# Swapping residues in a nanobody against the bacterial toxin RelE

Target, RelE: MSSAPTDPYELRITPEGLRHLNRLPAKIRYAALATLHGPIRENPHRLGKALVGELAGLFSARRGDYRIIYSIDDTAKIVIVHRIQHRASVYRRR

Starting nanobody, numbered sequentially like the target: EVQLVESGGRLVRTGGSLRLSCAASGFTDRIIHMGWFRQAPGKEREVVAAINLSSGSTWHADFVKGRFTISRDNAKNTVYLQMNSLKPEDTAVYYCAAIGRLDDGSAKVYWGQGTQVTVSS

Predicted complex (target, then binder):
């Protein structure tokens, strides 16, 4: 038996994020949950890119064909998922 | 407010079968998705199968199709993973996860403690 470390961050999903999650193809939906549970929960500041402008305060993590848009409450140790976007090549615009 | 407890993991021979259970307790009427994940030593956690509890729709990863089947028992708030034709590559800790709705319309993700499955040659 080992003394496991505490979970790094709790995962919450906004009502908008939940609607996005429910509309995704199942493969993408559950792949996004695996990314959230692993790398994002362990170090949400490392994996995601901080957004700027009107999206300041949010982070974007890209994995294959999808992006996860989230915010971080470091005091409460919560990652809040706002959006999950299916298309991985969304940044064709400059 | 939702707790998940997995059971049923054990040592089995290649070609064998095993059924895992995940019992949910607490505010279980708010659970909207449940699923099984697994993690082998040195590997990332991967999704195995999932079920949408509102629609009853199921999903299985390609690497387990035809061998594993997720199902549920609504009366007991339990989901199962029937694993047939087991291979040594299926050796892993299997975790149950759930997405449950909160009062404010948001959702929280819950995880169980995991149950060890070992498939010997």
């Amino acid at each position: 038996m080992s003394s496991a470390p505490t979970d790094p961050y709790e995962l919450r999903i906004t009502p908008e994020g939940l609607r996005h999650l429910n509309r995704l193809p199942a493969k993408i939906r559950y792949a996004a949950l695996a990314t959230l549970h692993g790398p994002i929960r362990e170090n949400p500041h490392r994996l995601g890119k901080a957004l700027v402008g009107e999206l300041a305060g949010l982070f974007s993590a890209r994995r294959g064909d999808y992006r996860i848009i989230y915010s971080i409450d470091d005091t409460a140790k919560i990652v809040i998922v706002h959006r999950i976007q299916h298309r991985a090549s969304v940044y064709r615009r400059r | 407010e939702v707790q998940l407890v997995e059971s049923g993991g054990r040592l089995v021979r290649t070609g064998g079968s095993l059924r895992l259970s995940c019992a949910a307790s607490g505010f279980t009427d708010r659970i909207i998705h449940m699923g099984w994940f697994r993690q082998a030593p040195g590997k990332e956690r991967e999704v195995v199968a999932a079920i949408n509890l509102s629609s009853g729709s199921t999903w299985h990863a390609d690497f387990v199709k035809g061998r594993f089947t997720i199902s549920r028992d609504n009366a007991k708030n339990t989901v199962y993973l029937q694993m047939n034709s087991l291979k040594p590559e299926d050796t892993a800790v299997y975790y149950c996860a759930a997405i449950g709705r909160l009062d404010d319309g948001s959702a929280k993700v819950y995880w169980g403690q995991g149950t060890q499955v070992t498939v010997s040659s």

All structures and binding outcomes here were computational predictions, and none was measured.

## Step 1: glycine 105 to leucine, lysine 108 to arginine

In the nanobody's CDR3 loop, Gly105 grazed RelE's Pro15 and Leu18, while Lys108 formed a salt bridge with its Glu10 and lay against Arg12. The pair underperformed in silico, so the starting design remained the template for further swaps. Arg108 kept the bridge but left Arg12, and Leu105 made only glancing contact. Elsewhere, binder Ile32 lost target Leu18, suggesting a disturbed fit.

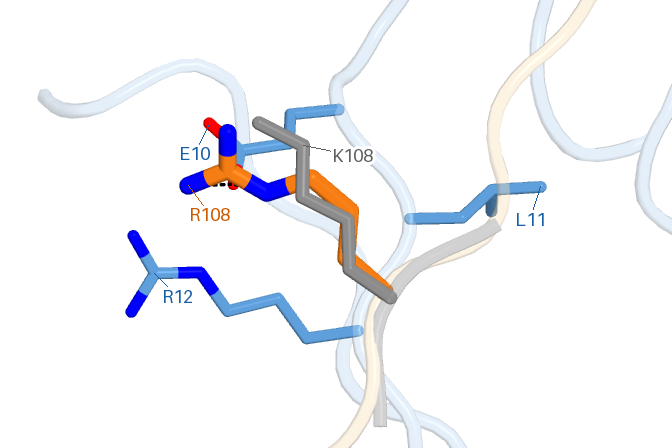
Lysine 108 to arginine near RelE's Glu10 and Arg12, with the old side chain gray, the new orange and target residues blue. Only one of the repeated predictions is pictured each time, with dashes for its possible hydrogen bonds; the discussion ignores those that don't recur across predictions.

## Step 2: lysine 108 to leucine, valine 109 to isoleucine

Beside the salt-bridging Lys108, Val109 shared a backbone hydrogen bond with RelE's Leu11. Predicted binding hardly changed, and the template stayed. Leu108 gave up the bridge but still rested on target Glu10 and Arg12, while Ile109 added Ile13, perhaps compensating.

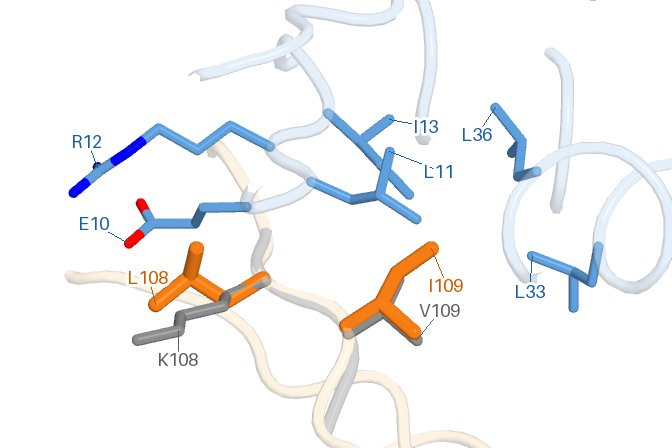
Lysine 108 to leucine and valine 109 to isoleucine, along RelE's Glu10 through Ile13.

## Step 3: arginine 101 to asparagine, serine 106 to tyrosine

In CDR3, Arg101 brushed target Leu18 and Ser106 leaned on Thr14. The variant scored level with the template and was set aside. Tyr106 also reached RelE's Pro15, but binder Leu102 lost Arg12, possibly an even trade.

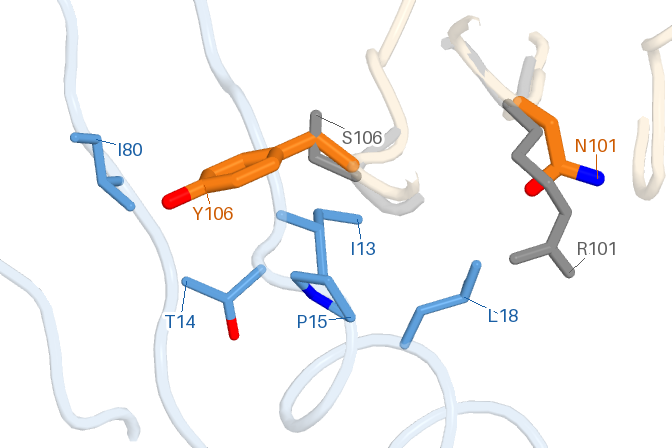
Serine 106 to tyrosine and arginine 101 to asparagine, near RelE's Thr14, Pro15 and Leu18.

## Step 4: asparagine 52 to aspartate

Asn52 in CDR2 had no lasting partner on RelE. The swap was neutral in silico and was not kept. Asp52 only skimmed target Tyr30, so its charge probably had little to act on.

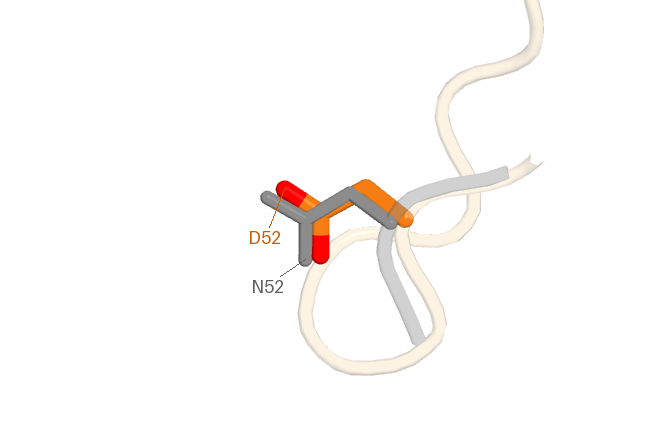
Asparagine 52 to aspartate, with no RelE residue close enough to draw.

## Step 5: leucine 102 to tryptophan, serine 106 to methionine

These CDR3 residues rested on target Arg12 and Thr14, respectively. No predicted gain or loss followed, and the template stood. Met106 added RelE's Ile13, but Trp102 found no stable contact, so the effects may have cancelled.

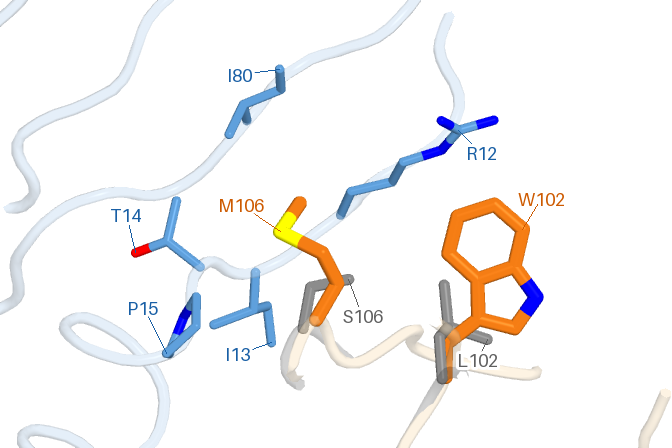
Serine 106 to methionine and leucine 102 to tryptophan, along RelE's Arg12 through Pro15.

## Step 6: serine 54 to valine

Ser54 in CDR2 made no consistent contact with RelE. The variant outperformed the template in silico and replaced it. Val54 did not engage the target either, while framework Trp111 met RelE's Arg41 and lost its hydrogen bond to His37. The contacts did not explain the gain.

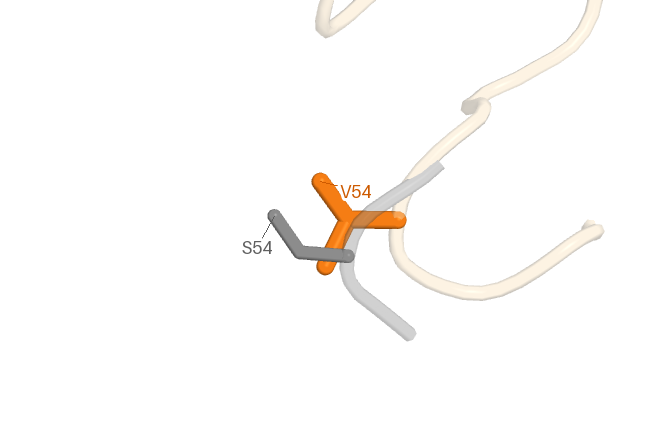
Serine 54 to valine, with no RelE residue within drawing range.

## Step 7: aspartate 104 to serine, serine 106 to threonine, alanine 107 to leucine

In CDR3, Asp104 grazed target Pro15, Ser106 touched Thr14, and Ala107 lay against Leu18 while pairing with the backbone of Ile13. The predicted loss was large, and the swaps were dropped. No reliable binding pose emerged. Leucine may have crowded the backbone pairing, but no single swap could be blamed.

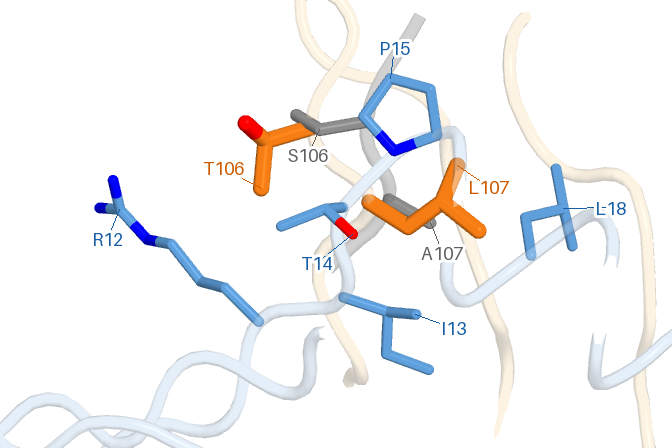
Alanine 107 to leucine and serine 106 to threonine, near RelE's Ile13, Thr14 and Leu18.

## Step 8: isoleucine 99 to valine, valine 109 to leucine

At opposite ends of CDR3, Ile99 touched target Ile13 and Leu33, and Val109 touched Leu11 and Ile13. This better predicted binder became the template. Val99 retained only RelE's Leu33, while Leu109 kept its backbone bond and extended to Leu33 and Leu36. Leucine's longer reach, beside a smaller neighbour, plausibly filled this hydrophobic patch better.

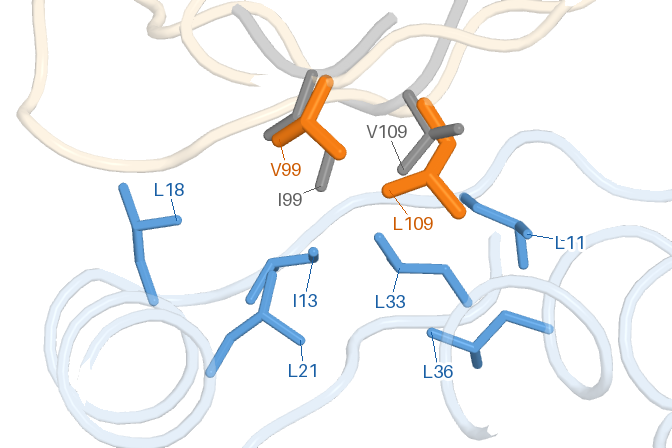
Valine 109 to leucine and isoleucine 99 to valine, among RelE's Leu11, Ile13, Leu33 and Leu36.

## Step 9: isoleucine 32 to leucine, asparagine 52 to valine

Ile32 in CDR1 sat against target Leu18, and Asn52 now brushed Tyr30. The design tied with the template by the score and was not adopted. Both replacements kept those contacts, suggesting tolerant positions.

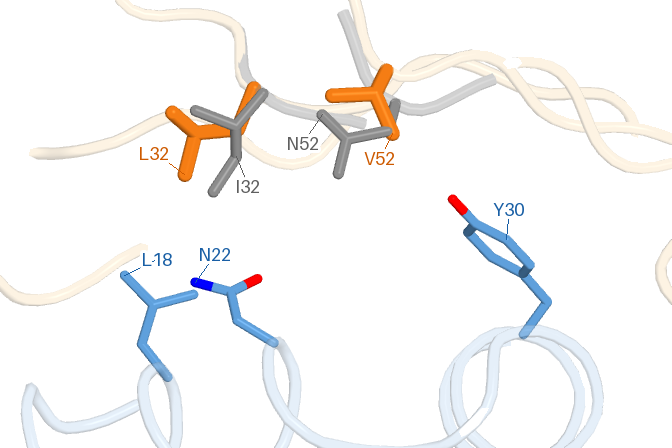
Isoleucine 32 to leucine and asparagine 52 to valine, near RelE's Leu18, Asn22 and Tyr30.

## Step 10: isoleucine 32 to leucine

Ile32, the partner of target Leu18, was next swapped alone. Predicted binding held steady, as did the template. Leu32 made the same contact, so either hydrophobic isomer seemed to serve.

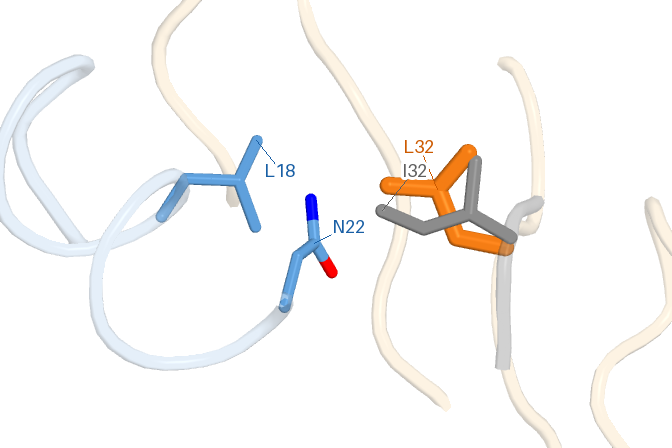
Isoleucine 32 to leucine beside RelE's Leu18 and Asn22.

## Step 11: isoleucine 32 to leucine, valine 99 to isoleucine, leucine 109 to valine

Ile32 met target Leu18, Val99 met Leu33, and Leu109 spanned the hydrophobic patch. The combination was inferior by the score and was discarded. Val109 fell short of RelE's Leu33 and Leu36, and framework Arg45 lost its salt bridge to Glu42. Since Leu32 alone had been neutral, reversing the 99 and 109 pair was the likely cause.

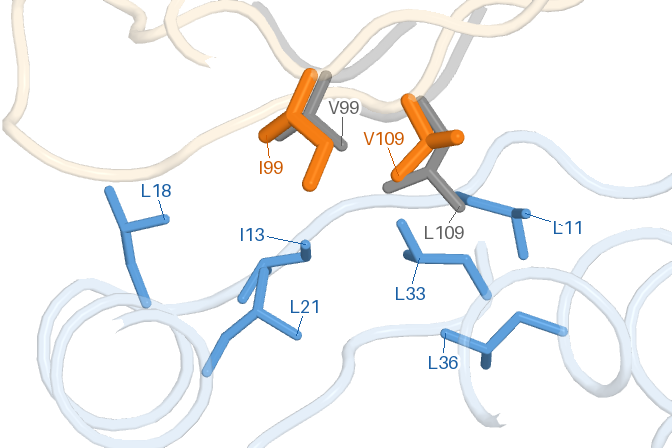
Leucine 109 to valine and valine 99 to isoleucine, among RelE's Leu11, Leu33 and Leu36.

## Step 12: alanine 50 to serine

Ala50 in CDR2 nestled against target Tyr30. The swap was predicted to weaken binding, so alanine stayed. Ser50 hydrogen-bonded to that tyrosine, but binder His33 lost both its bond and its packing there. The new polar contact apparently cost more than it supplied.

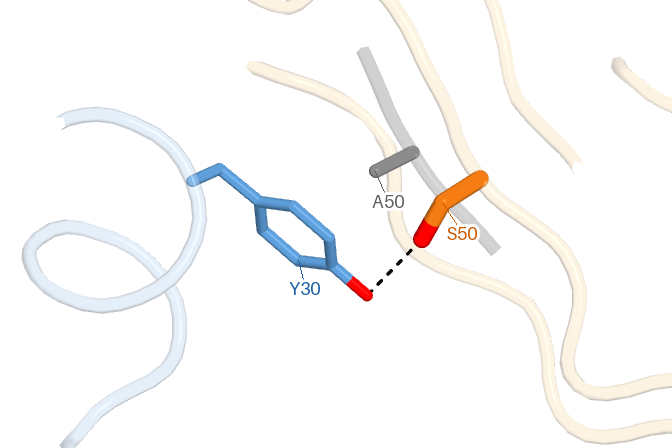
Alanine 50 to serine beside RelE's Tyr30.

## Step 13: tryptophan 59 to glutamate, glycine 105 to tyrosine

Trp59 in CDR2 covered Ala26, Lys27 and Tyr30 on a RelE helix, and Gly105 skimmed target Pro15 and Leu18. The result, a far poorer predicted binder, was abandoned. Glu59 lost RelE's Lys27 despite their opposite charges, and Tyr105 made only light contact as nearby CDR3 residues slipped off target Arg12 and Thr14. Removing the broad ring, enlarging the glycine or both could have been responsible.

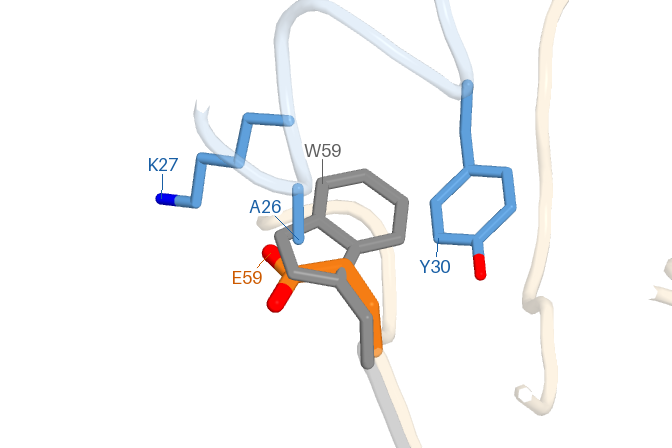
Tryptophan 59 to glutamate beside RelE's Ala26, Lys27 and Tyr30.

## Step 14: tryptophan 59 to tyrosine, alanine 107 to valine

Trp59 lay on that same helix, while Ala107 bonded to target Ile13 and touched Leu18. These swaps underperformed in silico and were rejected. Both new residues kept their partners, and Val107 added packing against Ile13, yet binder His33 lost RelE's Asn22 and Arg29. The altered shapes may have shifted how the nanobody sat.

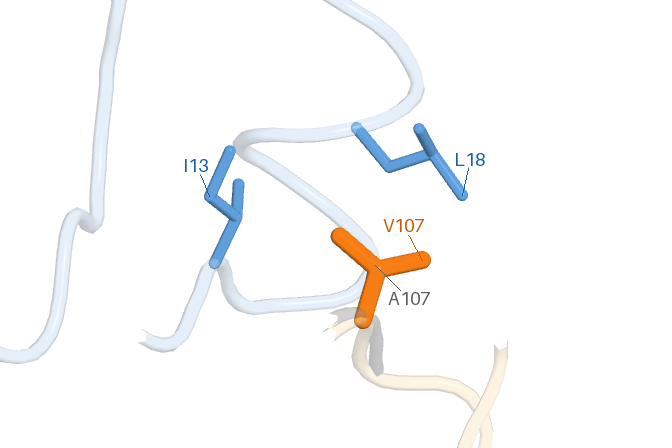
Alanine 107 to valine beside RelE's Ile13 and Leu18.

## Step 15: isoleucine 32 to leucine, threonine 58 to leucine, serine 106 to glycine

Ile32 touched target Leu18, Ser106 rested on Thr14 and Pro15, and Thr58 in CDR2 had no regular partner. Superior by the score, this variant became the template. Leu32 kept its contact, Leu58 stayed off the target, and Gly106 merely grazed it, while binder Ala107 gained packing on Ile13. Glycine may have let the loop settle, though credit could not go to any one swap.

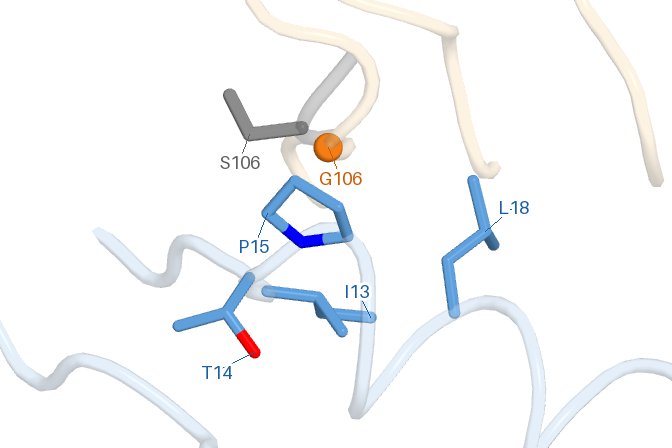
Serine 106 to glycine near RelE's Ile13, Thr14, Pro15 and Leu18.

## Step 16: arginine 101 to phenylalanine, leucine 102 to aspartate, glycine 106 to tyrosine

Arg101 had no firm contact, Leu102 brushed target Arg12, and Gly106 skimmed the area around Thr14. A large predicted loss left the template in place. Asp102 and binder Asp104 formed salt bridges with RelE's Arg12, and Tyr106 lay along Arg12 through Thr14, but framework Arg45 lost target Gly38 and Glu42. The new loop contacts may have come at the framework's expense.

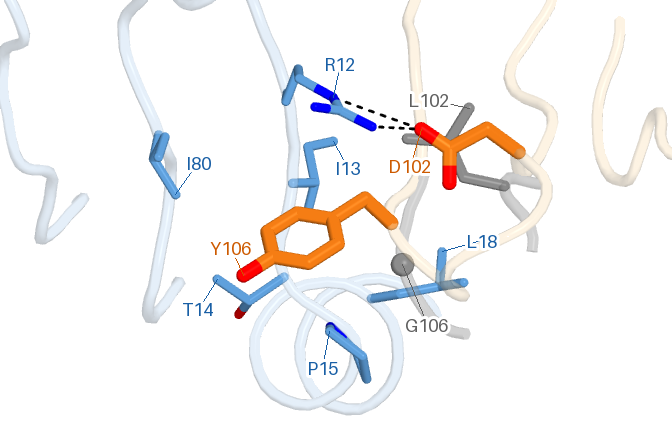
Glycine 106 to tyrosine and leucine 102 to aspartate, along RelE's Arg12 through Pro15.

## Step 17: leucine 109 to proline

Leu109 filled the hydrophobic patch and bonded to the backbone of target Leu11. Proline was predicted to weaken binding and was not retained. It touched RelE's Leu11 and His37 but lost the bond, along with Ile13, Leu33 and Leu36. Proline has no backbone amide hydrogen to donate, which, with its short reach, probably explained the loss.

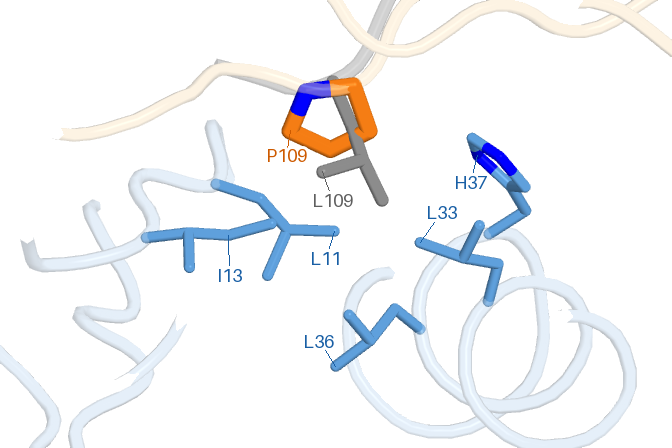
Leucine 109 to proline among RelE's Leu11, Leu33, Leu36 and His37.

## Step 18: isoleucine 51 to proline, valine 99 to isoleucine, arginine 101 to glycine

Ile51 in CDR2 grazed target Tyr30, Val99 met Leu33, and Arg101 lacked a stable partner. The variant was a poorer predicted binder and went no further. Ile99 kept its contact and Pro51's backbone bonded to RelE's Tyr30, but binder His33 lost its own bond there. As in step 12, disturbing His33 may have mattered.

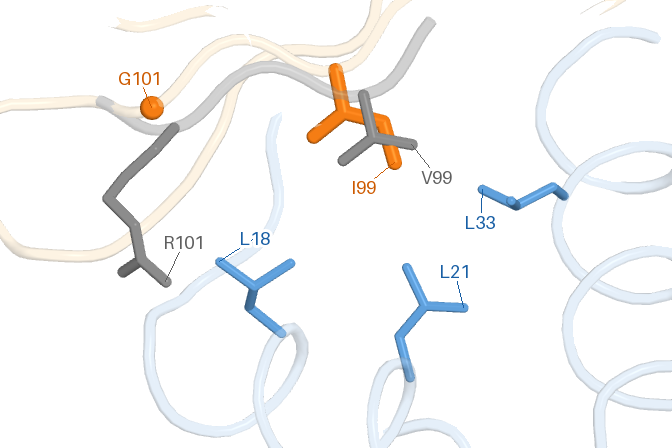
Valine 99 to isoleucine and arginine 101 to glycine, near RelE's Leu18, Leu21 and Leu33.

## Step 19: leucine 32 to isoleucine, methionine 34 to valine, glycine 106 to serine

Leu32 touched target Leu18, Met34 in CDR1 had no persistent contact, and Gly106 lay lightly near Thr14. Predicted binding was essentially unchanged, so the template stayed. Ser106 regained RelE's Thr14, while binder Ala107 and Leu109 lost packing on Ile13. Reversing these parts of step 15 at no evident cost hinted that Leu58 had contributed, though it was never tested alone.

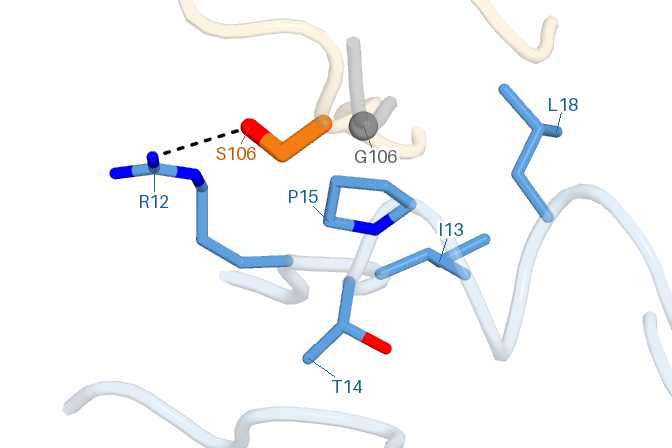
Glycine 106 to serine along RelE's Arg12 through Pro15.

## The final design and what the predictions favored

The template from step 15 was the best overall, and a far better predicted binder than the start. It carried Leu32, Val54, Leu58, Val99, Gly106 and Leu109.

Final sequence: EVQLVESGGRLVRTGGSLRLSCAASGFTDRILHMGWFRQAPGKEREVVAAINLVSGSLWHADFVKGRFTISRDNAKNTVYLQMNSLKPEDTAVYYCAAVGRLDDGGAKLYWGQGTQVTVSS

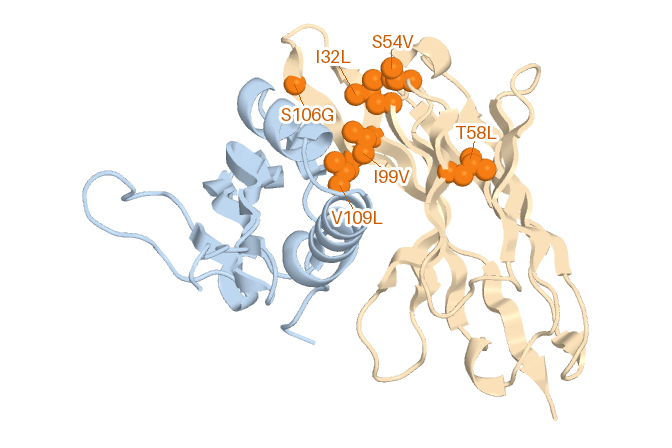
The final complex, with RelE pale blue, the nanobody pale orange and side chains that differ from the start as orange spheres.

The predictions favored a CDR3 whose backbone paired with RelE's Ile13 and Leu11 through positions 107 and 109. A small alanine suited 107, and leucine at 109 with valine at 99 suited the hydrophobic patch around target Leu33 and Leu36. Around RelE's Tyr30, they favored a small nonpolar Ala50, a broad aromatic Trp59 and a hydrogen-bonding His33. Position 32 accepted leucine or isoleucine, while Val54 helped for no visible reason. The unchanged framework supplied packing through Phe37, Val47 and Trp111, and salt bridges from Glu44 and Arg45 to target Arg63 and Glu42.

The predictions disfavored proline at 109 and serine at 50. Designs that enlarged Gly105 or Ala107, or replaced Trp59, also lost ground, though always with other swaps present. Added hydrogen bonds and salt bridges brought no predicted gain when established contacts gave way around them.